# A minibinder for a pyridoxamine 5'-phosphate oxidase domain protein

## The starting design and how it sits

We begin with a 67-residue minibinder that rests its first and third helices against our target, a pyridoxamine 5'-phosphate oxidase N-terminal domain-containing protein from a Cloacimonadota bacterium. Every structure and change in binding you will hear about is computed, not measured.

Here is the target: MTRELKKEIWSYFKDTNIVYLATSANNKPAVRPVTLIFHQDRFFIATGNKDAKIKQIKINNNIEFCLSISDGKNGGYIRGFGQAIFNEDIPTKKEIMDVFEYIKHFWKEPDDPGYILLEIKLAEIEYMKIGKMFARREKI

And here is the starting design: NMYDGLKSMAKSAKSPRLKELLEEAAQRVRDFEEESDDDDDDDEEEEEAEIEDNVEMYVVMYAQEQQ

This is the structural model for those sequences.
Amino acid sequence: MTRELKKEIWSYFKDTNIVYLATSANNKPAVRPVTLIFHQDRFFIATGNKDAKIKQIKINNNIEFCLSISDGKNGGYIRGFGQAIFNEDIPTKKEIMDVFEYIKHFWKEPDDPGYILLEIKLAEIEYMKIGKMFARREKI
Amino acid sequence: NMYDGLKSMAKSAKSPRLKELLEEAAQRVRDFEEESDDDDDDDEEEEEAEIEDNVEMYVVMYAQEQQ
């Protein structure tokens, strides 16, 4: 993927994003909306340790997300493919909690065993640019 | 805990409709916790997952409102 194309694609991510996250475990797919955090060119999801998605990711950490994009007239999308990694670094968990304050409604301390920080490591992107007829796949 | 988190979000949400939805989500979580028994753990696990996924939508809406 060229530097220019990556800059274009990455420009669609805000600090928090509505994405649909797909997981798969035991030959069963599952999908749900999540808040995808974009911070310092890294992608995170904060979630509870007892959530069904955590059980699924522990079995199979391969994930896909879909971000819908629009200019109000036409649509497109960004599909991200990669792995969900458990980020257990307490300083990182603290920084994410401090910057994204909605997390503090559920967990008060970065070392709370209930607070899981997933980091999404992307291997590939599929990009349908707004108003285009087909998508393009790009390796990261 | 999820109940306490949803109640806390409802208090700080800006939209009256979002406040109402977060309160309803919190009540659904409490109702599930009170209905939990040991008749069939597999069915309980599936219902818990459905509740969690439904709650995710309201948390997403809250996070967007704060942005």
């Amino acid at each position: 993927m060229t530097r220019e194309l990556k800059k274009e694609i990455w420009s669609y991510f805000k600090d928090t994003n509505i994405v649909y996250l797909a997981t798969s475990a035991n030959n069963k797919p599952a999908v749900r909306p999540v808040t995808l955090i974009f911070h310092q060119d890294r992608f995170f999801i904060a979630t509870g340790n007892k959530d069904a998605k955590i059980k699924q990711i522990k079995i199979n950490n391969n994930i896909e997300f879909c971000l819908s994009i629009s200019d109000g007239k036409n649509g497109g999308y960004i599909r991200g493919f990669g792995q969900a990694i458990f980020n257990e670094d307490i300083p990182t968990k603290k920084e994410i909690m401090d910057v994204f304050e909605y997390i503090k409604h559920f967990w008060k301390e970065p070392d709370d065993p209930g607070y899981i920080l997933l980091e999404i490591k992307l291997a590939e992107i599929e990009y349908m640019k707004i108003g285009k007829m087909f998508a393009r796949r790009e390796k990261i | 805990n999820m109940y306490d988190g949803l109640k806390s979000m409802a208090k700080s949400a800006k939209s009256p409709r979002l406040k109402e939805l977060l309160e309803e989500a919190a009540q659904r979580v409490r109702d599930f916790e009170e209905e939990s028994d040991d008749d069939d753990d597999d069915d309980e696990e599936e219902e818990e997952a459905e509740i969690e996924d439904n709650v995710e939508m309201y948390v997403v809406m809250y996070a967007q409102e704060q942005q």

The binder's first helix lies against a target helix carrying Tyr102, His105 and Phe106. Its third helix runs from the target's Asp51, Ala52 and Lys53, across strands bearing Pro33, Thr35 and Ile18, toward Thr16, and also leans on that aromatic patch. Mutations are always in the binder, and we compare each design with the working design, the best so far.

## Around the aromatic patch and the charged edge

Our first design combines Met9Ser, Glu52Asn, Asp53Tyr and Gln67Ile. On the target, the methionine packs against all three aromatics, the glutamate hydrogen-bonds to the Ala52 backbone, the aspartate pairs with Arg32, and the glutamine hydrogen-bonds to Asp15 and Thr16. Once this variant is adopted, the binder is predicted to bind far more loosely. Ser9 hydrogen-bonds to target His105 but gives up the aromatic packing, while the other replacements lose their polar links. Any of these losses could contribute.

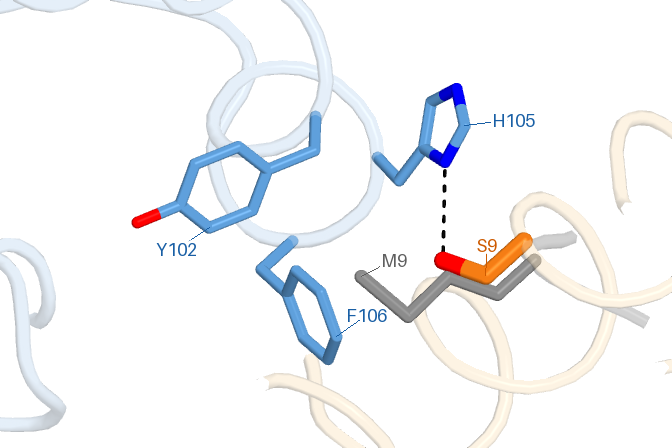
Met9Ser beside target Tyr102, His105 and Phe106, with the old side chain gray, the new one orange and target residues blue. Here and below, any dashes link polar atoms that lie close in one sampled model; the text goes by what most predictions agree on, which may be fewer bonds.

Next come Glu48Lys, Glu52Leu, Glu56Asp and Val59Phe. Binder Glu48 has no steady partner, Glu52 holds the target's Ala52 backbone, Glu56 forms a salt bridge with target Lys53, and Val59 packs on target Tyr102 and Phe106. With these mutations, the predicted association seems to deteriorate. Asp56 keeps the bridge and Phe59 also reaches target Thr35, but Leu52 lacks the backbone bond, and binder Gln64 loses a bond to target Thr16. The added contacts apparently don't compensate.

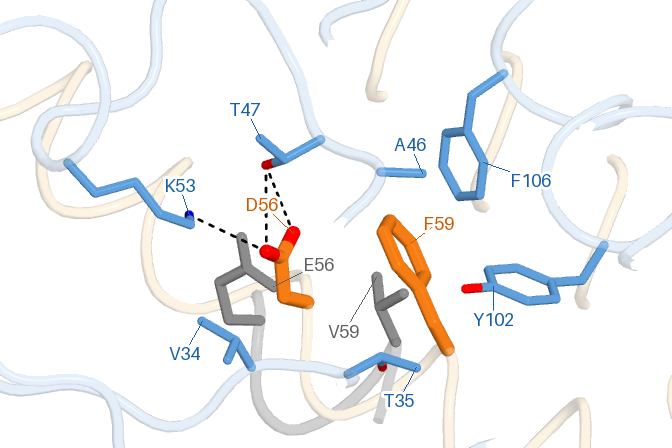
Glu56Asp and Val59Phe near target Thr35, Thr47, Lys53, Tyr102 and Phe106.

Now take Glu56Tyr alone. Besides pairing with target Lys53, this glutamate packs on target Pro33 and sits near the like-charged Asp51. Our model estimates that the mutation greatly diminishes binding. The tyrosine hydrogen-bonds to target Thr47 and Asp51, and binder Glu52 takes over Lys53, but binder Met9, Asp53 and Val60 all lose contacts. I suspect the ring is too bulky to let the helices settle as before.

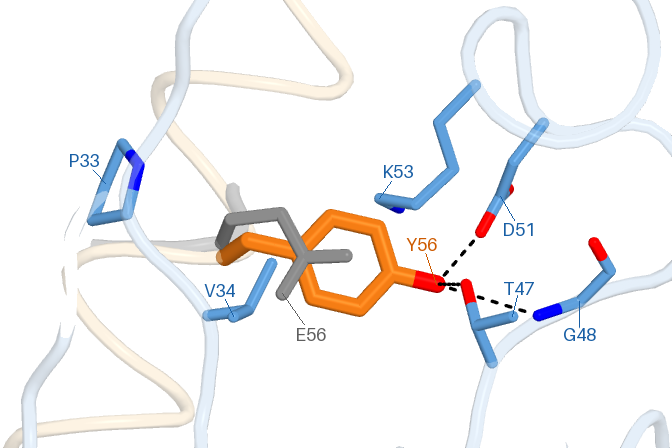
Glu56Tyr among target Pro33, Thr47, Asp51 and Lys53.

Consider Met2Trp, Glu56Arg, Val59Leu and Ala63Tyr together. Met2 only grazes target Phe106, Glu56 pairs with target Lys53, and Val59 and Ala63 both rest on target Tyr102. Once these are adopted, the binder is expected to hold the target much more loosely, and no reliable arrangement emerges. Every side chain grows, and arginine brings positive charge toward a lysine, so crowding and repulsion are both plausible.

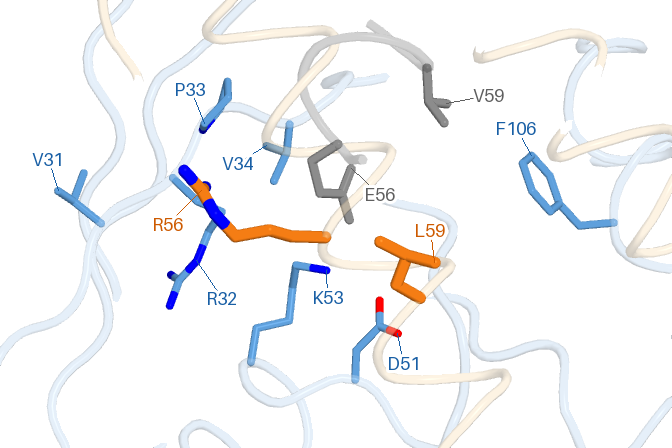
Glu56Arg and Val59Leu, laid onto the earlier design's pose, near target Pro33, Asp51, Lys53 and Phe106.

Glu45Lys reverses the charge of a residue that forms a salt bridge with target Lys55. With it, the predicted association seems to hold. The new lysine finds no lasting partner, and the bridge from binder Asp53 to target Arg32 goes too. Neither pair appears to matter much, perhaps because water competes well for such charges. We keep the starting design.

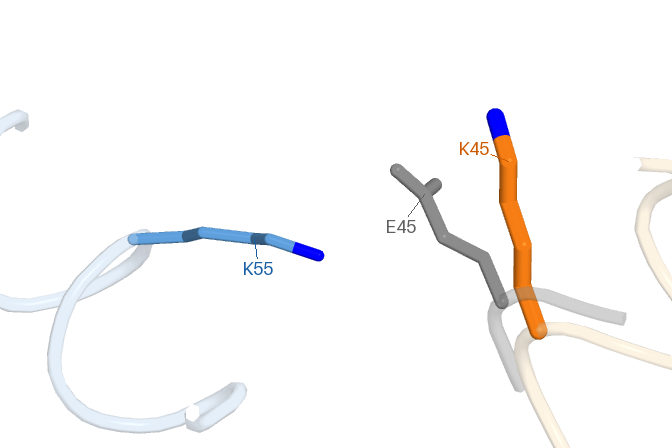
Glu45Lys and target Lys55.

What about Tyr62Arg? This tyrosine packs against target Tyr102 and His105 and hydrogen-bonds to the histidine. Our model estimates that the mutation sharply diminishes binding, and it cannot place the binder with confidence. A flexible, charged chain is probably a poor substitute for a ring that offers a flat face and a hydroxyl together.

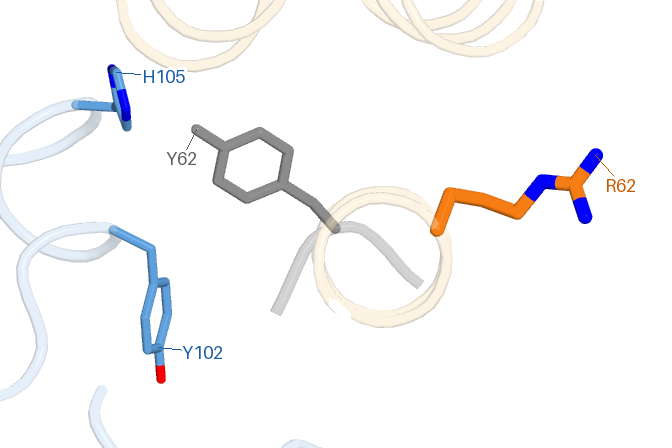
Tyr62Arg beside target Tyr102 and His105.

We turn to Met9Leu, Ser12His, Val59Thr and Gln64Ala. Met9 and Val59 cover the target's aromatics, Ser12 brushes its His105, and Gln64 hydrogen-bonds to its Thr16. Once this variant is adopted, predicted binding is far looser. His12 packs on target His105, but binder Tyr62 no longer does. Leu9 misses target Tyr102, Thr59 puts a hydroxyl against the rings, and Ala64 loses the hydrogen bonds. Poorer coverage of the aromatic patch may be part of the cost.

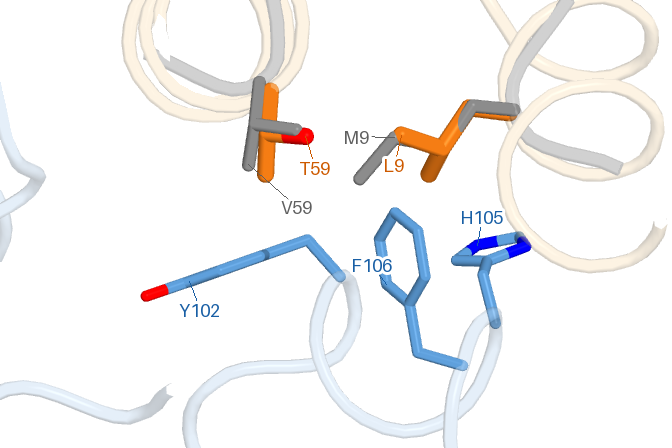
Met9Leu and Val59Thr against target Tyr102, His105 and Phe106.

## The strands and their neighbors

Val60Ala changes a residue in the third helix that packs on target Ile18, Pro33, Val34 and Thr35. With this mutation, the predicted association seems to improve. Alanine keeps only Ile18 and Thr35, and binder Ala63 now reaches target Thr16. The gain comes even though binder Gln64 loses its bonds to Thr16 and Asp53 loses its salt bridge. My reading is that a smaller side chain lets the helix sit more comfortably on the strands, and alanine also suits a helix better than valine does. This becomes the working design.

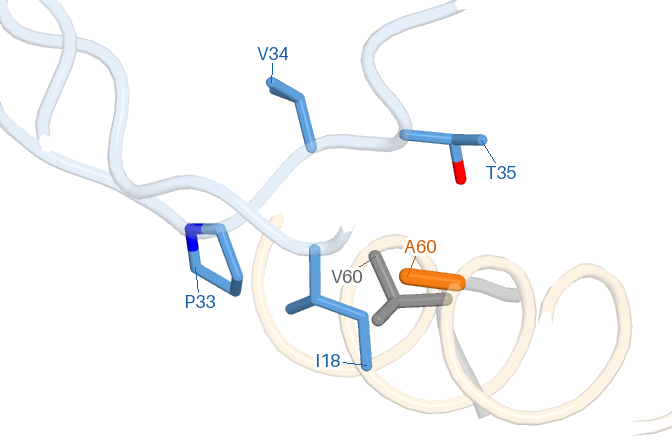
Val60Ala over target Ile18, Pro33, Val34 and Thr35.

On that background we try Met9Leu, Ala49Val, Ala60Glu and Gln64Asn. Met9 spans the aromatic patch, Ala49 skims target Ala52, and Ala60 and Gln64 both touch target Ile18. Our model estimates that this set greatly diminishes binding. Leu9 keeps the aromatic contacts this time, and Glu60 hydrogen-bonds to target Thr16. But the binder shifts, losing its bond to the target's Ala52 backbone and its bridge to Lys53. A long, charged residue at position 60 may be displacing the helix, though it isn't tested alone.

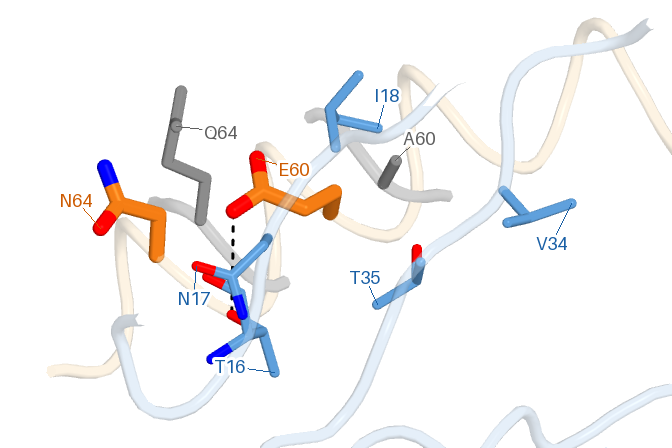
Ala60Glu and Gln64Asn near target Thr16, Asn17, Ile18 and Thr35.

Ser8Thr adds a methyl group to a first-helix residue that touches target His105 and hydrogen-bonds to it. Once this variant is adopted, the binder is predicted to bind more loosely. Threonine still packs on the histidine, but the hydrogen bond is gone. Presumably the branch keeps the hydroxyl from pointing the right way.

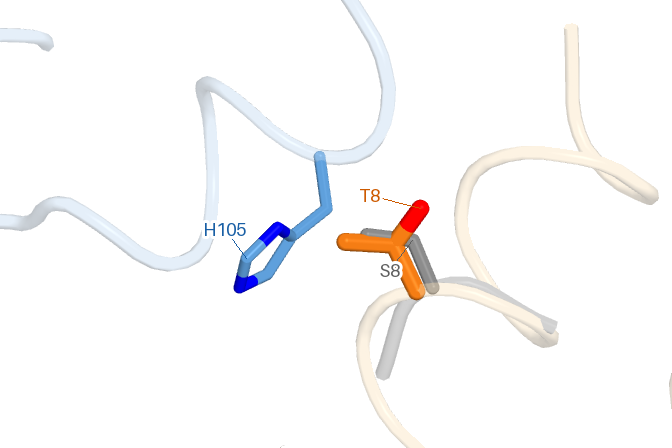
Ser8Thr beside target His105.

Now we combine Met2Leu, Ala49Asn, Ala63Glu and Gln67Arg. Met2 and Ala49 lie at the fringe, Ala63 packs on target Thr16 and Tyr102, and Gln67 hydrogen-bonds to that threonine. With these, the predicted association seems to deteriorate badly. The contacts largely survive, and Leu2 adds packing on target Phe106. Charge may be the trouble, since Arg67 approaches target Lys14 and Glu63 puts a carboxylate where a methyl group sat.

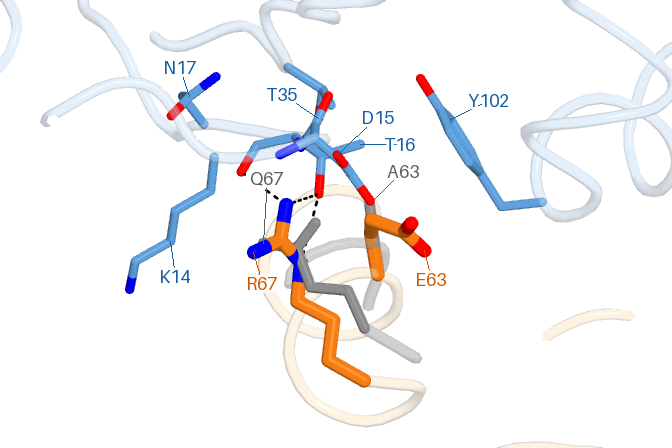
Gln67Arg and Ala63Glu near target Lys14, Thr16 and Tyr102.

## Along the third helix, with support from the first

Glu56Asp, this time alone, shortens the side chain that pairs with target Lys53 beside Asp51. Our model estimates that it leaves binding essentially unchanged. Aspartate keeps the salt bridge, and binder Glu52 joins in on the same lysine. Either acid seems to serve, which suggests that the earlier design containing Asp56 suffered from its other mutations. We stay with glutamate.

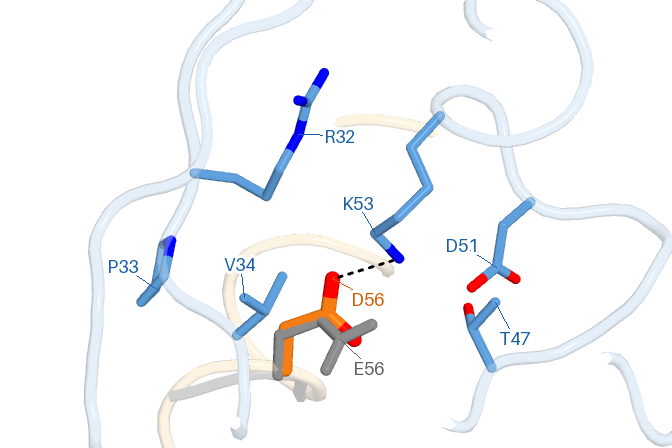
Glu56Asp among target Pro33, Thr47, Asp51 and Lys53.

Take Gly5Leu, Asp53Gln, Ala60Thr and Gln64Pro. Gly5 barely meets target His105 and Phe106, Asp53 rests on target Arg32, and Ala60 and Gln64 face target Ile18. Once this variant is adopted, expected binding is far looser, with no dependable placement of the binder. Proline tends to break a helix, and threonine restores a branch at position 60, but we cannot separate their effects.

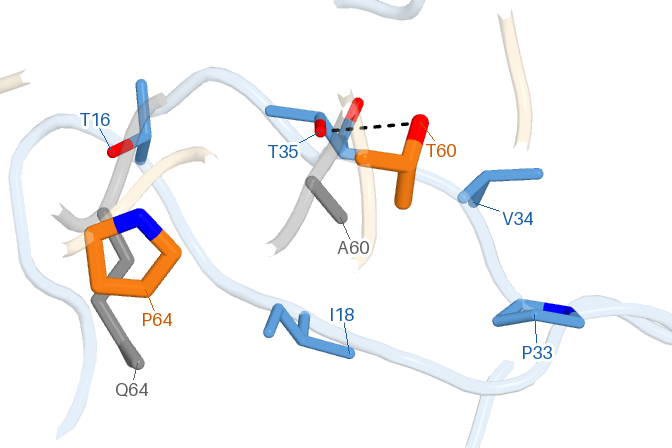
Ala60Thr and Gln64Pro near target Thr16, Ile18 and Thr35.

Another design brings Leu6Met, Asp53Asn, Ala60Val and Tyr62Trp. On the target, the leucine touches Phe106, the aspartate Arg32, the alanine Ile18 and Thr35, and the tyrosine Tyr102 and His105. With these mutations, the predicted association seems to deteriorate severely, and how the binder sits becomes uncertain. Valine undoes our earlier gain, while tryptophan is larger than tyrosine and lacks its hydroxyl. Both are reasonable suspects.

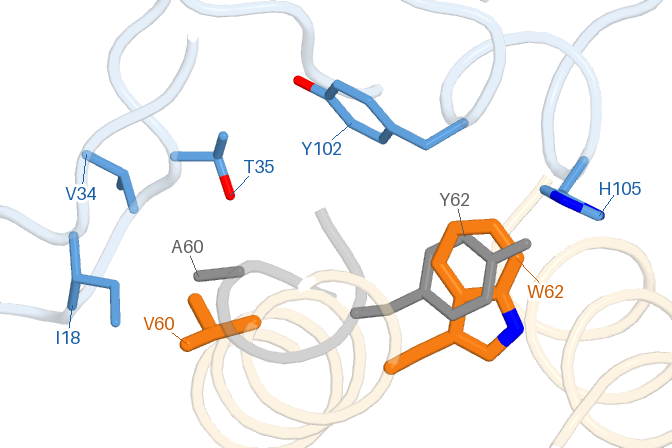
Tyr62Trp and Ala60Val with target Ile18, Thr35, Tyr102 and His105.

Asp53Gly removes a side chain that packs on target Arg32. Our model estimates that this makes no real difference to binding. Glycine only brushes Arg32 and Pro33, while binder Glu52 picks up contacts with target Ala52 and Lys53. The aspartate may contribute little, or its neighbor may make up the loss. The working design stands.

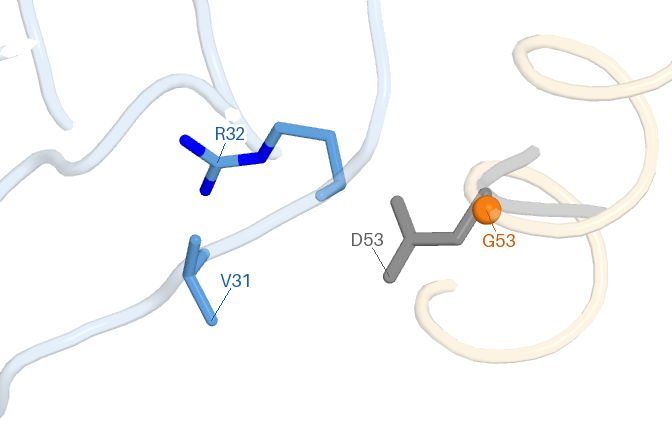
Asp53Gly beside target Val31 and Arg32.

Here is Glu52Leu by itself. The glutamate hydrogen-bonds to the target's Ala52 backbone while lying against the like-charged Asp51. Once this variant is adopted, the binder is predicted to bind more loosely. Leucine packs on target Lys50 and Asp51, and binder Asp53 regains its bridge to target Arg32, though it also comes close to Asp51. The backbone bond is lost, so I infer that this spot prefers a polar partner.

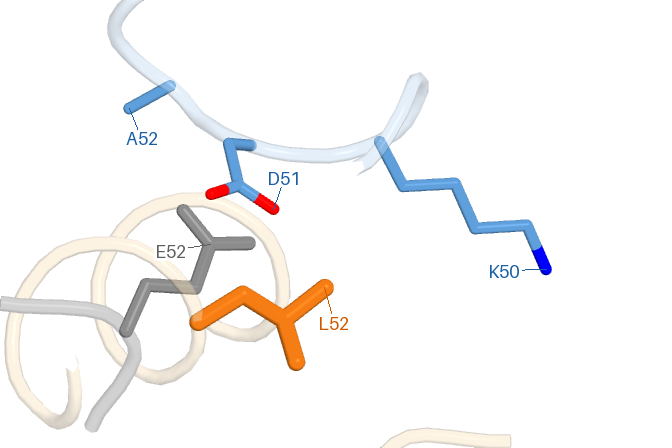
Glu52Leu beside target Lys50, Asp51 and Ala52.

Next we have Leu6Asp, Glu52Ser, Asp53Ser and Gln67Ser. The original residues meet target Phe106, the Ala52 backbone, Arg32 and Thr16, respectively. With these mutations, the predicted association seems to deteriorate greatly, and no convincing complex forms in the model. Aspartate is an unlikely partner for a phenylalanine ring, and serines may be too short to keep the hydrogen bonds at positions 52 and 67.

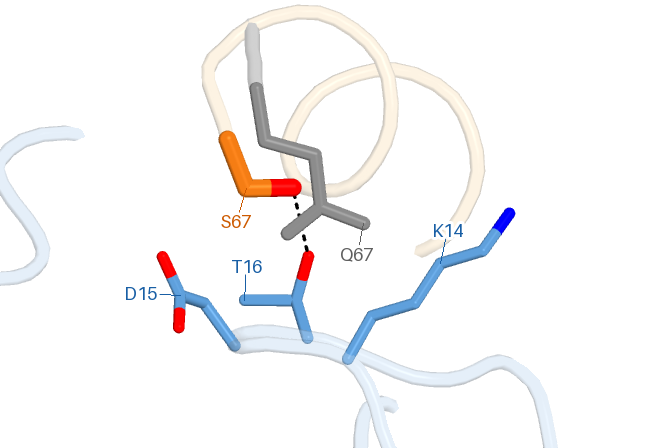
Gln67Ser near target Lys14, Asp15 and Thr16.

Consider Leu6Asn, Glu45Lys, Ala60Val and Gln64Ala. Leu6 packs on target Phe106, Glu45 by now has no steady contact, and Ala60 and Gln64 touch target Ile18. Our model estimates that the combination greatly diminishes binding, again leaving the binder's position in doubt. Glu45Lys was neutral earlier, so suspicion falls more on the polar residue at position 6, the returning valine or the shortened residue 64.

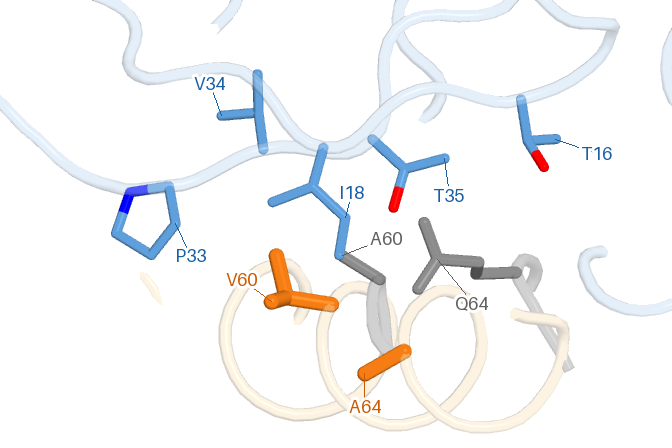
Ala60Val and Gln64Ala near target Thr16, Ile18, Pro33 and Thr35.

Now take Arg30Lys, Asp40Ser, Ala49Thr and Glu52Gln. Arg30, in the second helix, and Asp40, in a loop, make no steady target contact. Ala49 grazes target Ala52, and Glu52 bonds to that residue's backbone next to Asp51. Once this variant is adopted, the binder is predicted to bind more tightly. Thr49 packs on target Ala52, and Gln52 hydrogen-bonds to the backbones of both Lys50 and Ala52, while Lys30 and Ser40 stay clear of the target. An amide plausibly keeps the polar grip without repelling Asp51, although no single mutation can take the credit. We carry all four forward.

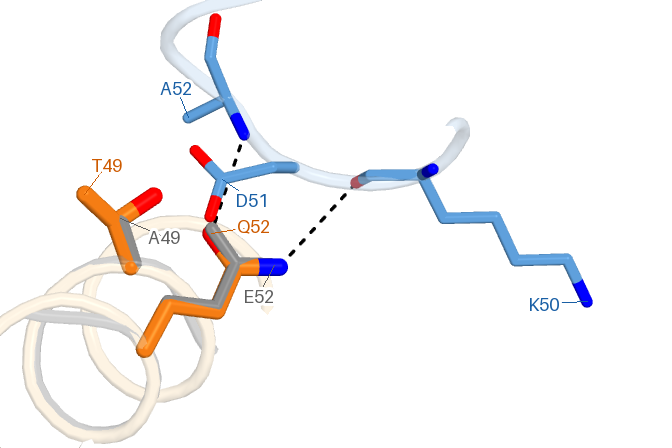
Glu52Gln and Ala49Thr beside target Lys50, Asp51 and Ala52.

## What this target wants

That last design is the best overall, carrying Arg30Lys, Asp40Ser, Ala49Thr, Glu52Gln and Val60Ala. Its interface is modelled with confidence, and its predicted binding is far better than the starting design's.

Here is its sequence: NMYDGLKSMAKSAKSPRLKELLEEAAQRVKDFEEESDDDSDDDEEEEETEIQDNVEMYVAMYAQEQQ

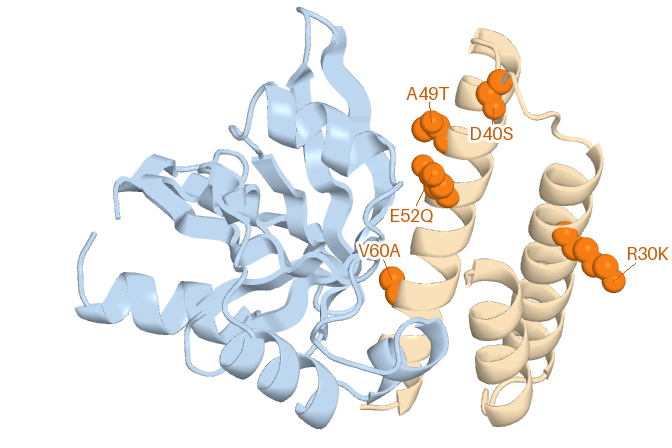
The whole final complex, with the target pale blue, the binder pale orange and side chains that differ from the start as orange spheres.

At the target's aromatic patch, the predictions favor keeping binder Tyr62 and Ser8, each hydrogen-bonded to His105. Nonpolar Leu6, Met9 and Val59 supply the surrounding packing, though their replacements appear only in combinations.

Over the strands, they favor a small residue, alanine, at binder position 60. Alongside it, the best design keeps Met57 on target Tyr20 and Pro33, Ala63 on Thr16 and Tyr102, and Gln67 hydrogen-bonded to Thr16.

At the charged edge, they favor either acid at binder position 56, facing target Lys53. Position 52 seems to want a polar side chain long enough to reach the target backbone, with glutamine, accompanied by Thr49, in the best combination. Binder positions 45 and 53 look more forgiving.

What the predictions would have us avoid is a bulky ring at 56, arginine at 62, threonine at 8, leucine at 52 and larger residues at 60. On this surface, how well a side chain fits appears to matter more than how much it touches.